# Antibody Fv variants against a Streptomyces LysM protein

Target, a LysM peptidoglycan-binding domain-containing protein from Streptomyces (possibly a single domain of it): MTGHQADRPTDPQLARAPGSPSTRQLWVVVRGDSLQSIAARHSGRVADWRRIAELNGIDDPSGLRPGRTLLLPGPAEY

Starting Fv, numbered sequentially along each chain: VH: QVQLVQSGAEVKKPGASVKVSCKGSGYNFTRHLIHWVRQAPGQRLEWIGEISPSRGSAYYNQKFKGRVTLTVDISASTAYMELSSLRSEDTAVYYCARLQLFPGYSPQSGVWGQGTLVTVSS VL: DVVMTQSPLSLPVTPGEPASISCRSSQSQLLYNGGSVINWYLQKPGQSPQLLIYGNSNRYSGVPDRFSGSGSGTDFTLKISRVEAEDVGVYYCMQGLHNPMTFGQGTKVEIK

The predicted pose of the binder on its target:
Amino acid sequence: MTGHQADRPTDPQLARAPGSPSTRQLWVVVRGDSLQSIAARHSGRVADWRRIAELNGIDDPSGLRPGRTLLLPGPAEY
Amino acid sequence: QVQLVQSGAEVKKPGASVKVSCKGSGYNFTRHLIHWVRQAPGQRLEWIGEISPSRGSAYYNQKFKGRVTLTVDISASTAYMELSSLRSEDTAVYYCARLQLFPGYSPQSGVWGQGTLVTVSS
Amino acid sequence: DVVMTQSPLSLPVTPGEPASISCRSSQSQLLYNGGSVINWYLQKPGQSPQLLIYGNSNRYSGVPDRFSGSGSGTDFTLKISRVEAEDVGVYYCMQGLHNPMTFGQGTKVEIK
């Protein structure tokens, strides 16, 4: 796993890391990320980017900046 | 200004259904989840579920065992919560809300409706 | 479901004095960056809940700086450095990490 990390005090950021079906996860935005690429990597479906945007209140997906944090939905919340 | 405005109080008999509306204004309705939360008299707040307006899909607290249905009417910028098979313990104030959990990318993310009292009595 | 336990449940205060409310979670709220998804709300008499603190330690827009949140893991605290008369009401903590999201029982703050 390449690191999707920025200012983290500990570093176990894992794309597609298993979690409880209803437990949300932290994602630290890195250069080159889009909501679409994060969705593809985390849920396997590009279209799930809309669920990530809604959970985080993102009106403009193009404004995603490195170093910002997102909550990702739990696997069952997509 | 972001606002959520709810329908008025309801009085119902056991076994009936109730449908509460929540109209959003001042923001892009399709970009934000609508959460539903209730509060029985003297009790803690209880999360019911959430709905994605753009997808029309909802995720529910399993406690409500399929008795609750969340829907949206995008053209009216309105979310609805319907609760069926009402019992006296469903007497509560029902709120819709946009919840802020992390630093958001949008302004005004932590807004609640004014609440709708639903009274279930025989 | 995650159980959020507040202490105390009733907190009479004298205006100008500090107040502290504890919230304990039955499951860890710790994120990899050391943060937590813990919110604090005030419900004034006859009103909807209003957000005070989100993400454990961030004051919501318009909330006075006398309110602060802290804690980690399973133990969280809301502090009011100098209680004012308009601060009366019921305070709730909420966790947003594990669905269903859950609230504490509430702490009633009142002027003695």

All structures and effects on binding are a prediction model's presumably reasonable guesses, not measurements.

1. VH F102L comes out ahead of the starting design in the prediction. In CDR-H3, Phe102 lies against target Leu26, Thr69, Leu70 and Leu71, whereas leucine touches only Leu70 and Leu71. A smaller aliphatic side chain may fit this leucine-rich strand surface more comfortably than a rigid ring, even though it covers less. This becomes the working design.

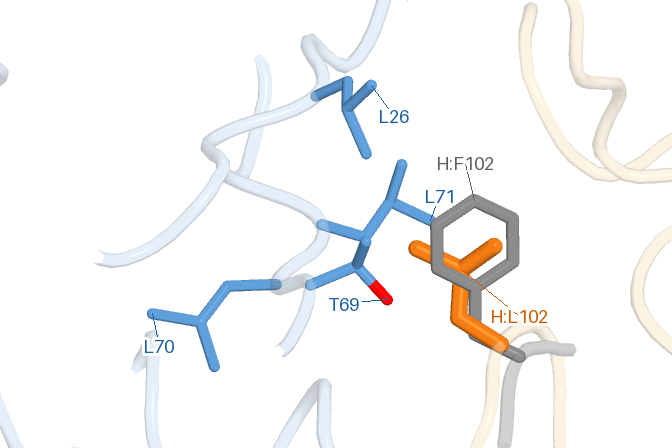
VH F102L, with the old side chain in gray, the new one in orange, and target Leu26, Thr69, Leu70 and Leu71 in blue. These views use one predicted model apiece and draw its polar contacts as dashes; a bond that most other predictions lack is treated as absent in the text.

2. VH S52D + VL N99D ranks far worse than the working design. VH Ser52 (CDR-H2) ordinarily hydrogen-bonds to target Glu54, and VL Asn99 (CDR-L3) to target Glu77 and the Ser22 backbone. The variant cannot be placed reliably on the target. Each substitution puts a carboxylate near a glutamate, so repulsion is plausible, but their effects cannot be separated.

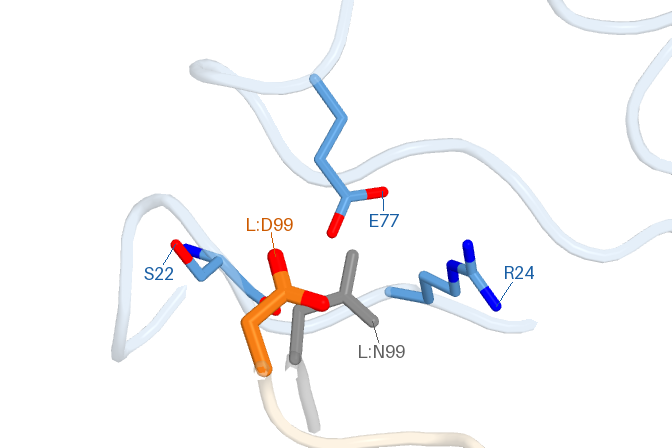
VL N99D near target Ser22, Arg24 and Glu77, with the variant laid onto the earlier design's pose.

3. With VH Y105S + VL V37L, predicted binding is much weaker. In CDR-H3, Tyr105 covers target Ile58, Leu64, Arg68 and Leu70 and bonds to the Thr69 backbone; serine instead hydrogen-bonds to the backbone of target Asn56. In CDR-L1, Leu37 touches target Leu71 just as valine does. Either the lost aromatic packing or the added VL bulk could be responsible, and the pair is dropped.

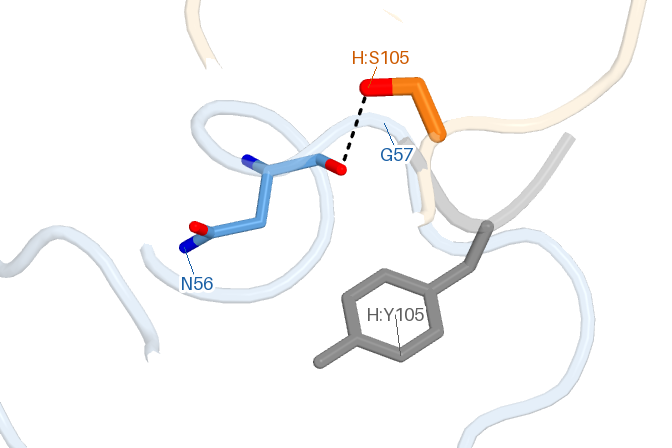
VH Y105S near target Asn56 and Gly57, with the old binder laid onto the new pose.

4. VL N99R is predicted to be strongly deleterious. The asparagine's contacts with target Ser22 and Glu77 disappear, arginine finds no lasting partner, and the Fv shifts on the target. A positive charge might seem suited to target Glu77, but the long side chain probably fits poorly here, with target Arg24 also nearby.

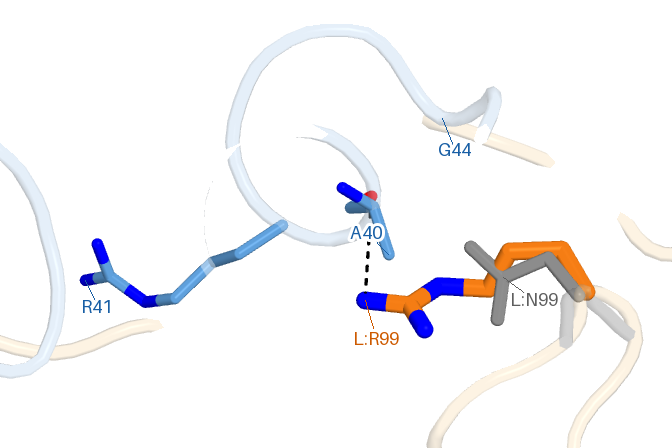
VL N99R with target Ala40, Arg41 and Gly44, the old binder laid onto the new pose.

5. VH R31K + VH Y105S ranks better. Lys31 in CDR-H1 keeps the arginine's contact with target Asp59 and adds a hydrogen bond to its backbone. Ser105 trades the tyrosine's broad packing for a bond to the target Asn56 backbone and contact with Gly57. Elsewhere, the VH Pro103 backbone gains a bond to target Arg68, while VH Ser54 loses its backbone bond to target Glu54 and VL Leu97 leaves target Thr23. Since Y105S also appears in design 3, V37L may be the liability there, or R31K may compensate here; no design isolates them. Both substitutions enter the working design.

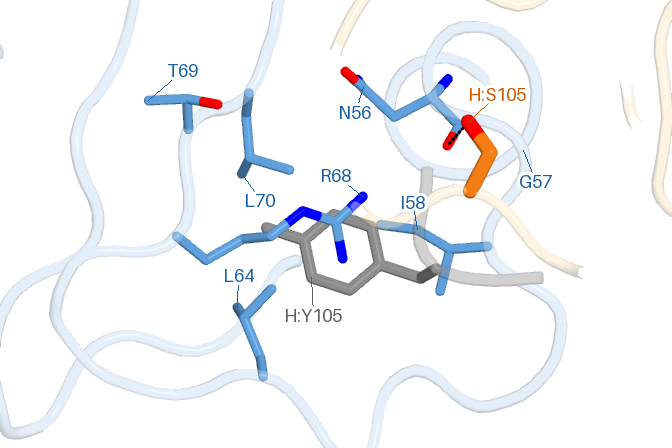
VH Y105S with target Asn56, Gly57, Ile58, Leu64, Arg68 and Leu70.

6. VH S52K + VL S28Q falls far behind in the prediction. Beforehand, VH Ser52 bonds to target Glu54, while VL Ser28 in CDR-L1 has no consistent target partner. The variant yields no trustworthy arrangement of the complex. Suspicion falls on lysine, which may be too long for the site despite its complementary charge, but a role for S28Q cannot be excluded.

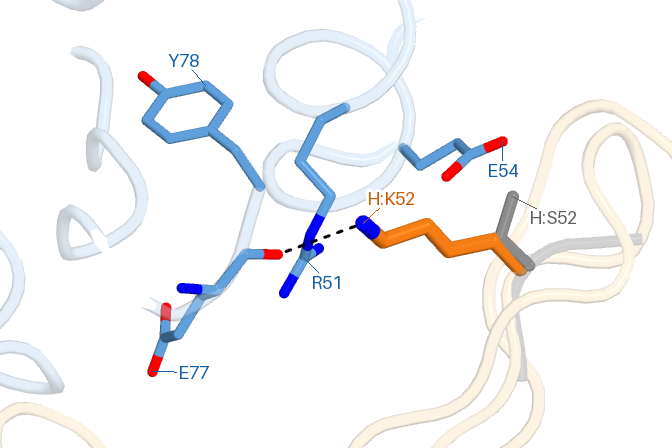
VH S52K with target Arg51, Glu54, Glu77 and Tyr78.

7. VH L102F makes predicted binding much weaker. In the working design, Leu102 rests on target Thr69, Leu70 and Leu71, and the restored ring reaches Leu26 as well. However, VH Leu33 loses contact with target Leu55, and hydrogen bonds vanish between VH Pro103 and target Arg68 and between VH Ser106 and target Asp59. The ring seems to gain local packing at the expense of the surrounding interface, consistent with design 1.

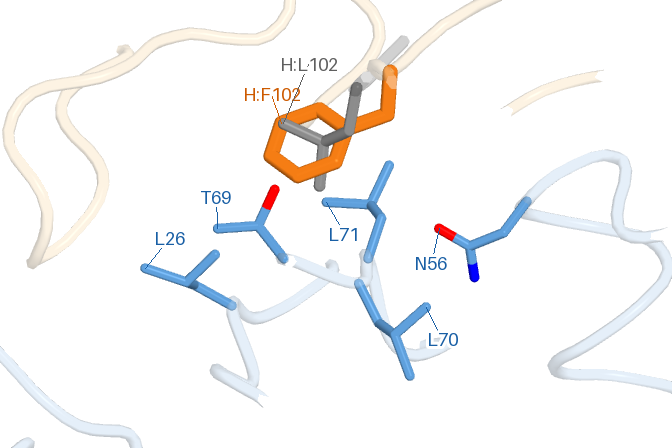
VH L102F with target Leu26, Asn56, Thr69, Leu70 and Leu71.

8. VH L102D ranks worse. Aspartate replaces the leucine's packing with a salt bridge to target Arg68 and a hydrogen bond to Thr69, and VH Gln108 now touches target Gly57. Meanwhile, the backbones of VH Pro103 and Gly104 release target Arg68, and VH Leu101 leaves target Leu71. The new charge pair apparently does not repay the lost hydrophobic contact and backbone bonds, so Leu102 stays.

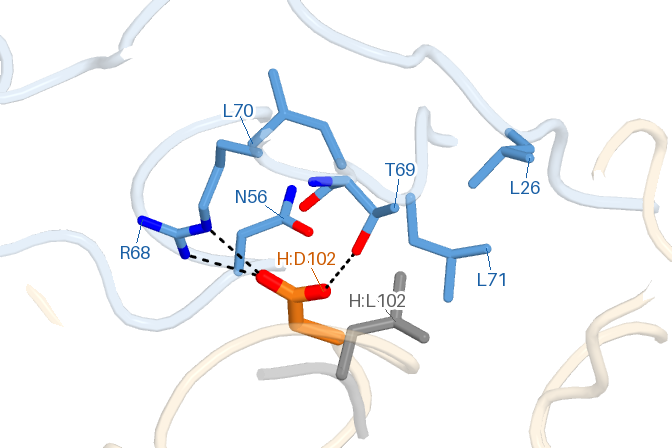
VH L102D with target Arg68, Thr69, Leu70 and Leu71.

9. VL G96S is predicted to be neutral. This CDR-L3 position hydrogen-bonds to target Arg24 through its backbone, which serine does just as glycine does. The small side chain appears to be tolerated without adding anything, and the working design keeps glycine.

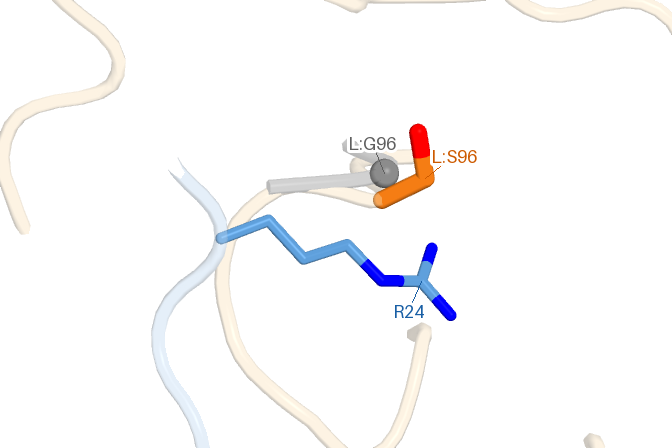
VL G96S beside target Arg24.

10. With VL N99V, predicted binding is stronger. Valine gives up the asparagine's contacts with target Glu77, but keeps the backbone pairing with target Ser22, adds another bond from its backbone to that residue, and lies against Ser22 and Arg24. VL Met101 also settles against target Arg24, and VH Tyr59 against target Ala76, although VH Glu50 comes close to the like charge of target Glu77. Together with designs 2 and 4, this suggests a site suited to a compact, uncharged residue. The substitution is carried forward.

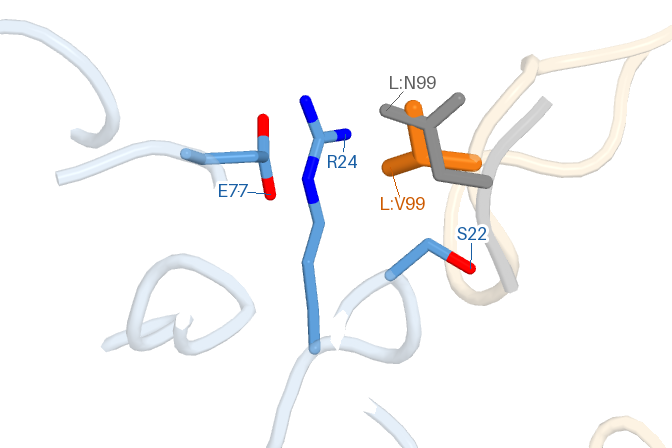
VL N99V with target Ser22, Arg24 and Glu77.

11. VH L33Q + VH L102I ranks far worse. Gln33 in CDR-H1 touches target Glu54 and Leu55, as leucine does. Ile102 keeps target Leu70 and Leu71 but loses Thr69, and VH Ser105 no longer touches target Gly57. These modest changes hardly explain so large a drop. Added polarity at VH 33 or branching near the backbone at VH 102 could contribute, and neither substitution is kept.

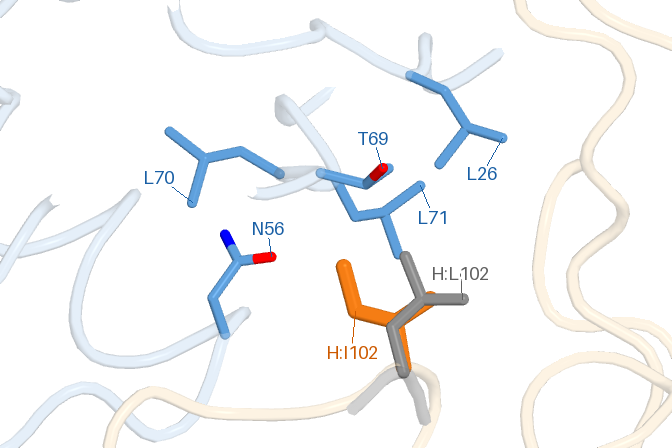
VH L102I with target Leu26, Asn56, Thr69, Leu70 and Leu71.

12. VH P103T comes out behind in the prediction. Threonine preserves the backbone bond to target Arg68 and adds a hydrogen bond to the backbone of target Thr69, so the contacts do not account for the result. Proline restricts backbone motion and may help hold CDR-H3 in a useful shape.

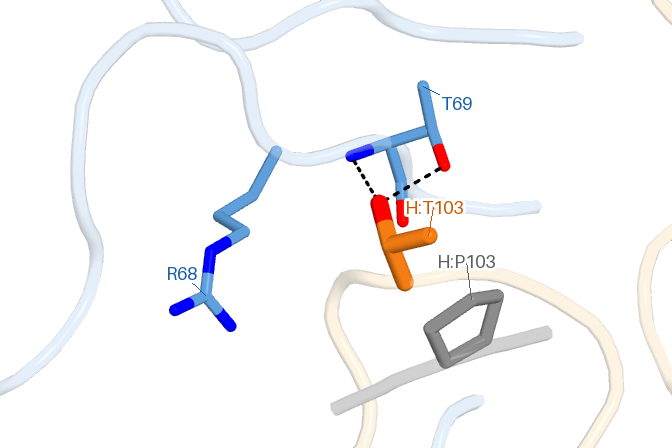
VH P103T beside target Arg68 and Thr69.

13. VH S52H is predicted to be deleterious. Histidine retains the serine's hydrogen bond to target Glu54 and also presses against target Arg51 and Glu54. Target Ser22 gains a bond from VH Tyr59 but loses one from the VL Val99 backbone. The larger ring may nudge the interface out of its preferred fit. A need for a small residue here would also agree with designs 2 and 6.

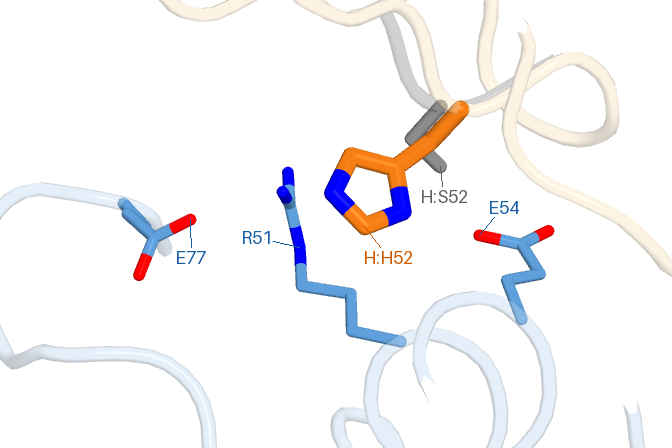
VH S52H with target Arg51, Glu54 and Glu77.

14. VL N33R weakens predicted binding. Asn33 in CDR-L1 sits against target Leu26, whereas arginine makes no persistent contact with the target. VL Leu31 picks up target Ala15, apparently without making up the difference. A long, charged side chain is probably a poor match for this edge of the hydrophobic patch.

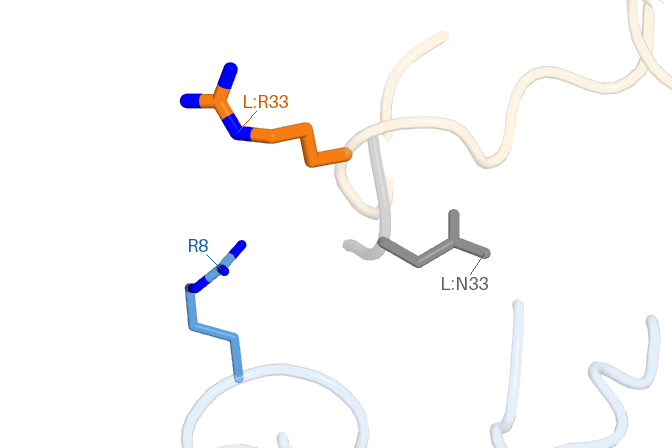
VL N33R with target Arg8, the old binder laid onto the new pose.

15. VH H35F ranks about level with the working design. His35 in CDR-H1 only grazes target Arg24, and phenylalanine is similarly marginal against target Arg24 and Leu55. VL Val99 loses its packing and one backbone bond with target Ser22, at no evident net cost. Histidine is retained.

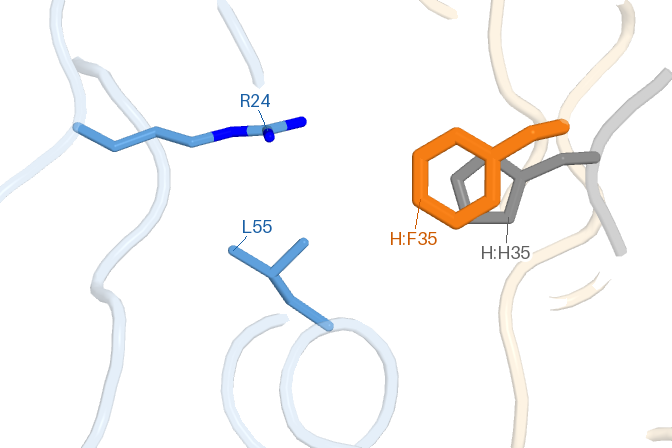
VH H35F near target Arg24 and Leu55.

16. VH L101I comes out far behind in the prediction. Both isomers touch target Leu71 from CDR-H3, and the losses appear in the other chain: VL Val99 drops a backbone bond to target Ser22, and VL Met101 leaves target Arg24. Moving the branch point toward the backbone may alter how CDR-H3 and CDR-L3 sit together, though the contacts only partly explain the size of the effect.

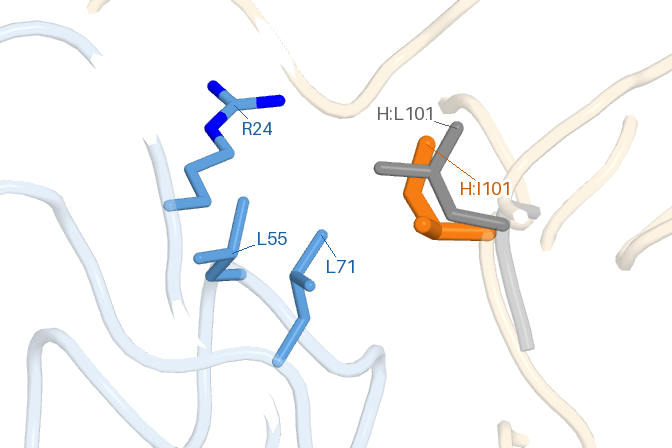
VH L101I with target Arg24, Leu55 and Leu71.

17. VL L31W ranks worse. Tryptophan keeps the leucine's contact with target Leu26 and extends to Gln25, but its CDR-L1 neighbor Asn33 loses target Leu26. The bulky ring may displace that neighbor, removing the same contact that is lost in design 14.

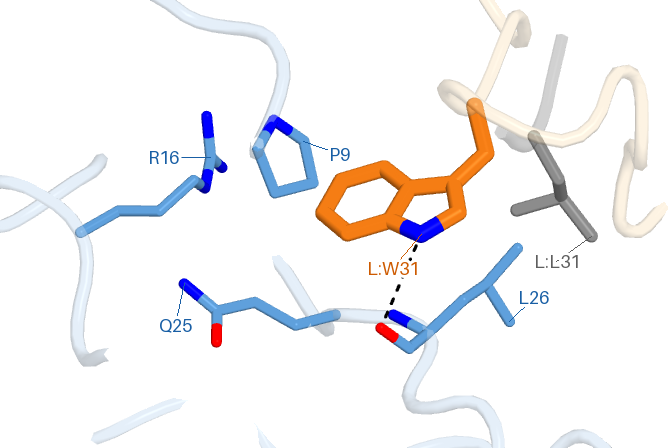
VL L31W with target Pro9, Arg16, Gln25 and Leu26.

The best design overall is design 10, carrying VH R31K + VH F102L + VH Y105S + VL N99V. It ranks far better than the starting design, and its interface is predicted with confidence.

Final sequences: VH: QVQLVQSGAEVKKPGASVKVSCKGSGYNFTKHLIHWVRQAPGQRLEWIGEISPSRGSAYYNQKFKGRVTLTVDISASTAYMELSSLRSEDTAVYYCARLQLLPGSSPQSGVWGQGTLVTVSS VL: DVVMTQSPLSLPVTPGEPASISCRSSQSQLLYNGGSVINWYLQKPGQSPQLLIYGNSNRYSGVPDRFSGSGSGTDFTLKISRVEAEDVGVYYCMQGLHVPMTFGQGTKVEIK

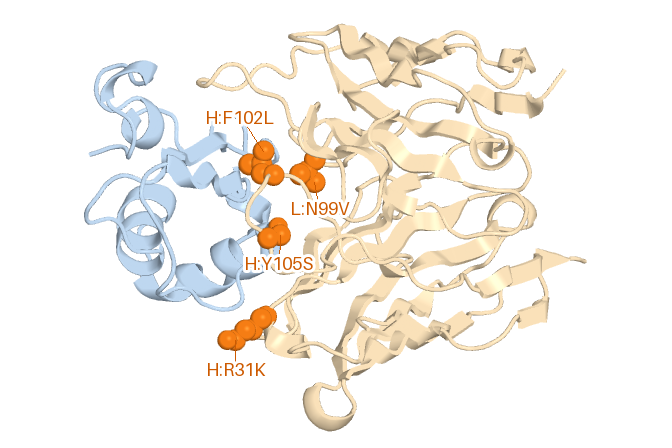
The whole final complex, with the target in pale blue, the binder in pale orange, and side chains that differ from the start as orange spheres.

Against the target's strand surface at Leu26 and Thr69 to Leu71, the predictions favor medium-sized aliphatic side chains: VH Leu101 and Leu102, flanked by VL Leu31 and Val37, with VL Asn33 at the edge. Shape matters as well as hydrophobicity, since isoleucine at VH 101, phenylalanine at VH 102 and tryptophan at VL 31 all rank worse.

Around that patch, the favored contacts are largely polar and often involve backbone. VH Pro103 and Gly104 hold target Arg68, while VH Lys31, His32, Ser105 and Ser106 engage target Asn56, Gly57 and Asp59; Lys31 and Ser105 are supported only as a pair. On the target helix, Glu54 is best served by small hydrogen-bonding residues, VH Ser52 and Ser54, with VH Leu33 alongside and VH Arg55 pairing with target Asp48. Target Ser22 to Arg24 is met by the CDR-L3 backbone, a compact valine at VL 99 and a salt bridge from VH Glu50.

The predictions argue against bulk at VH 52, aspartate at VH 102, threonine in place of VH Pro103, and arginine at VL 33 or 99. An extra contact or salt bridge is a poor guide by itself, because several substitutions that add one also disturb neighboring contacts and come out behind in the prediction.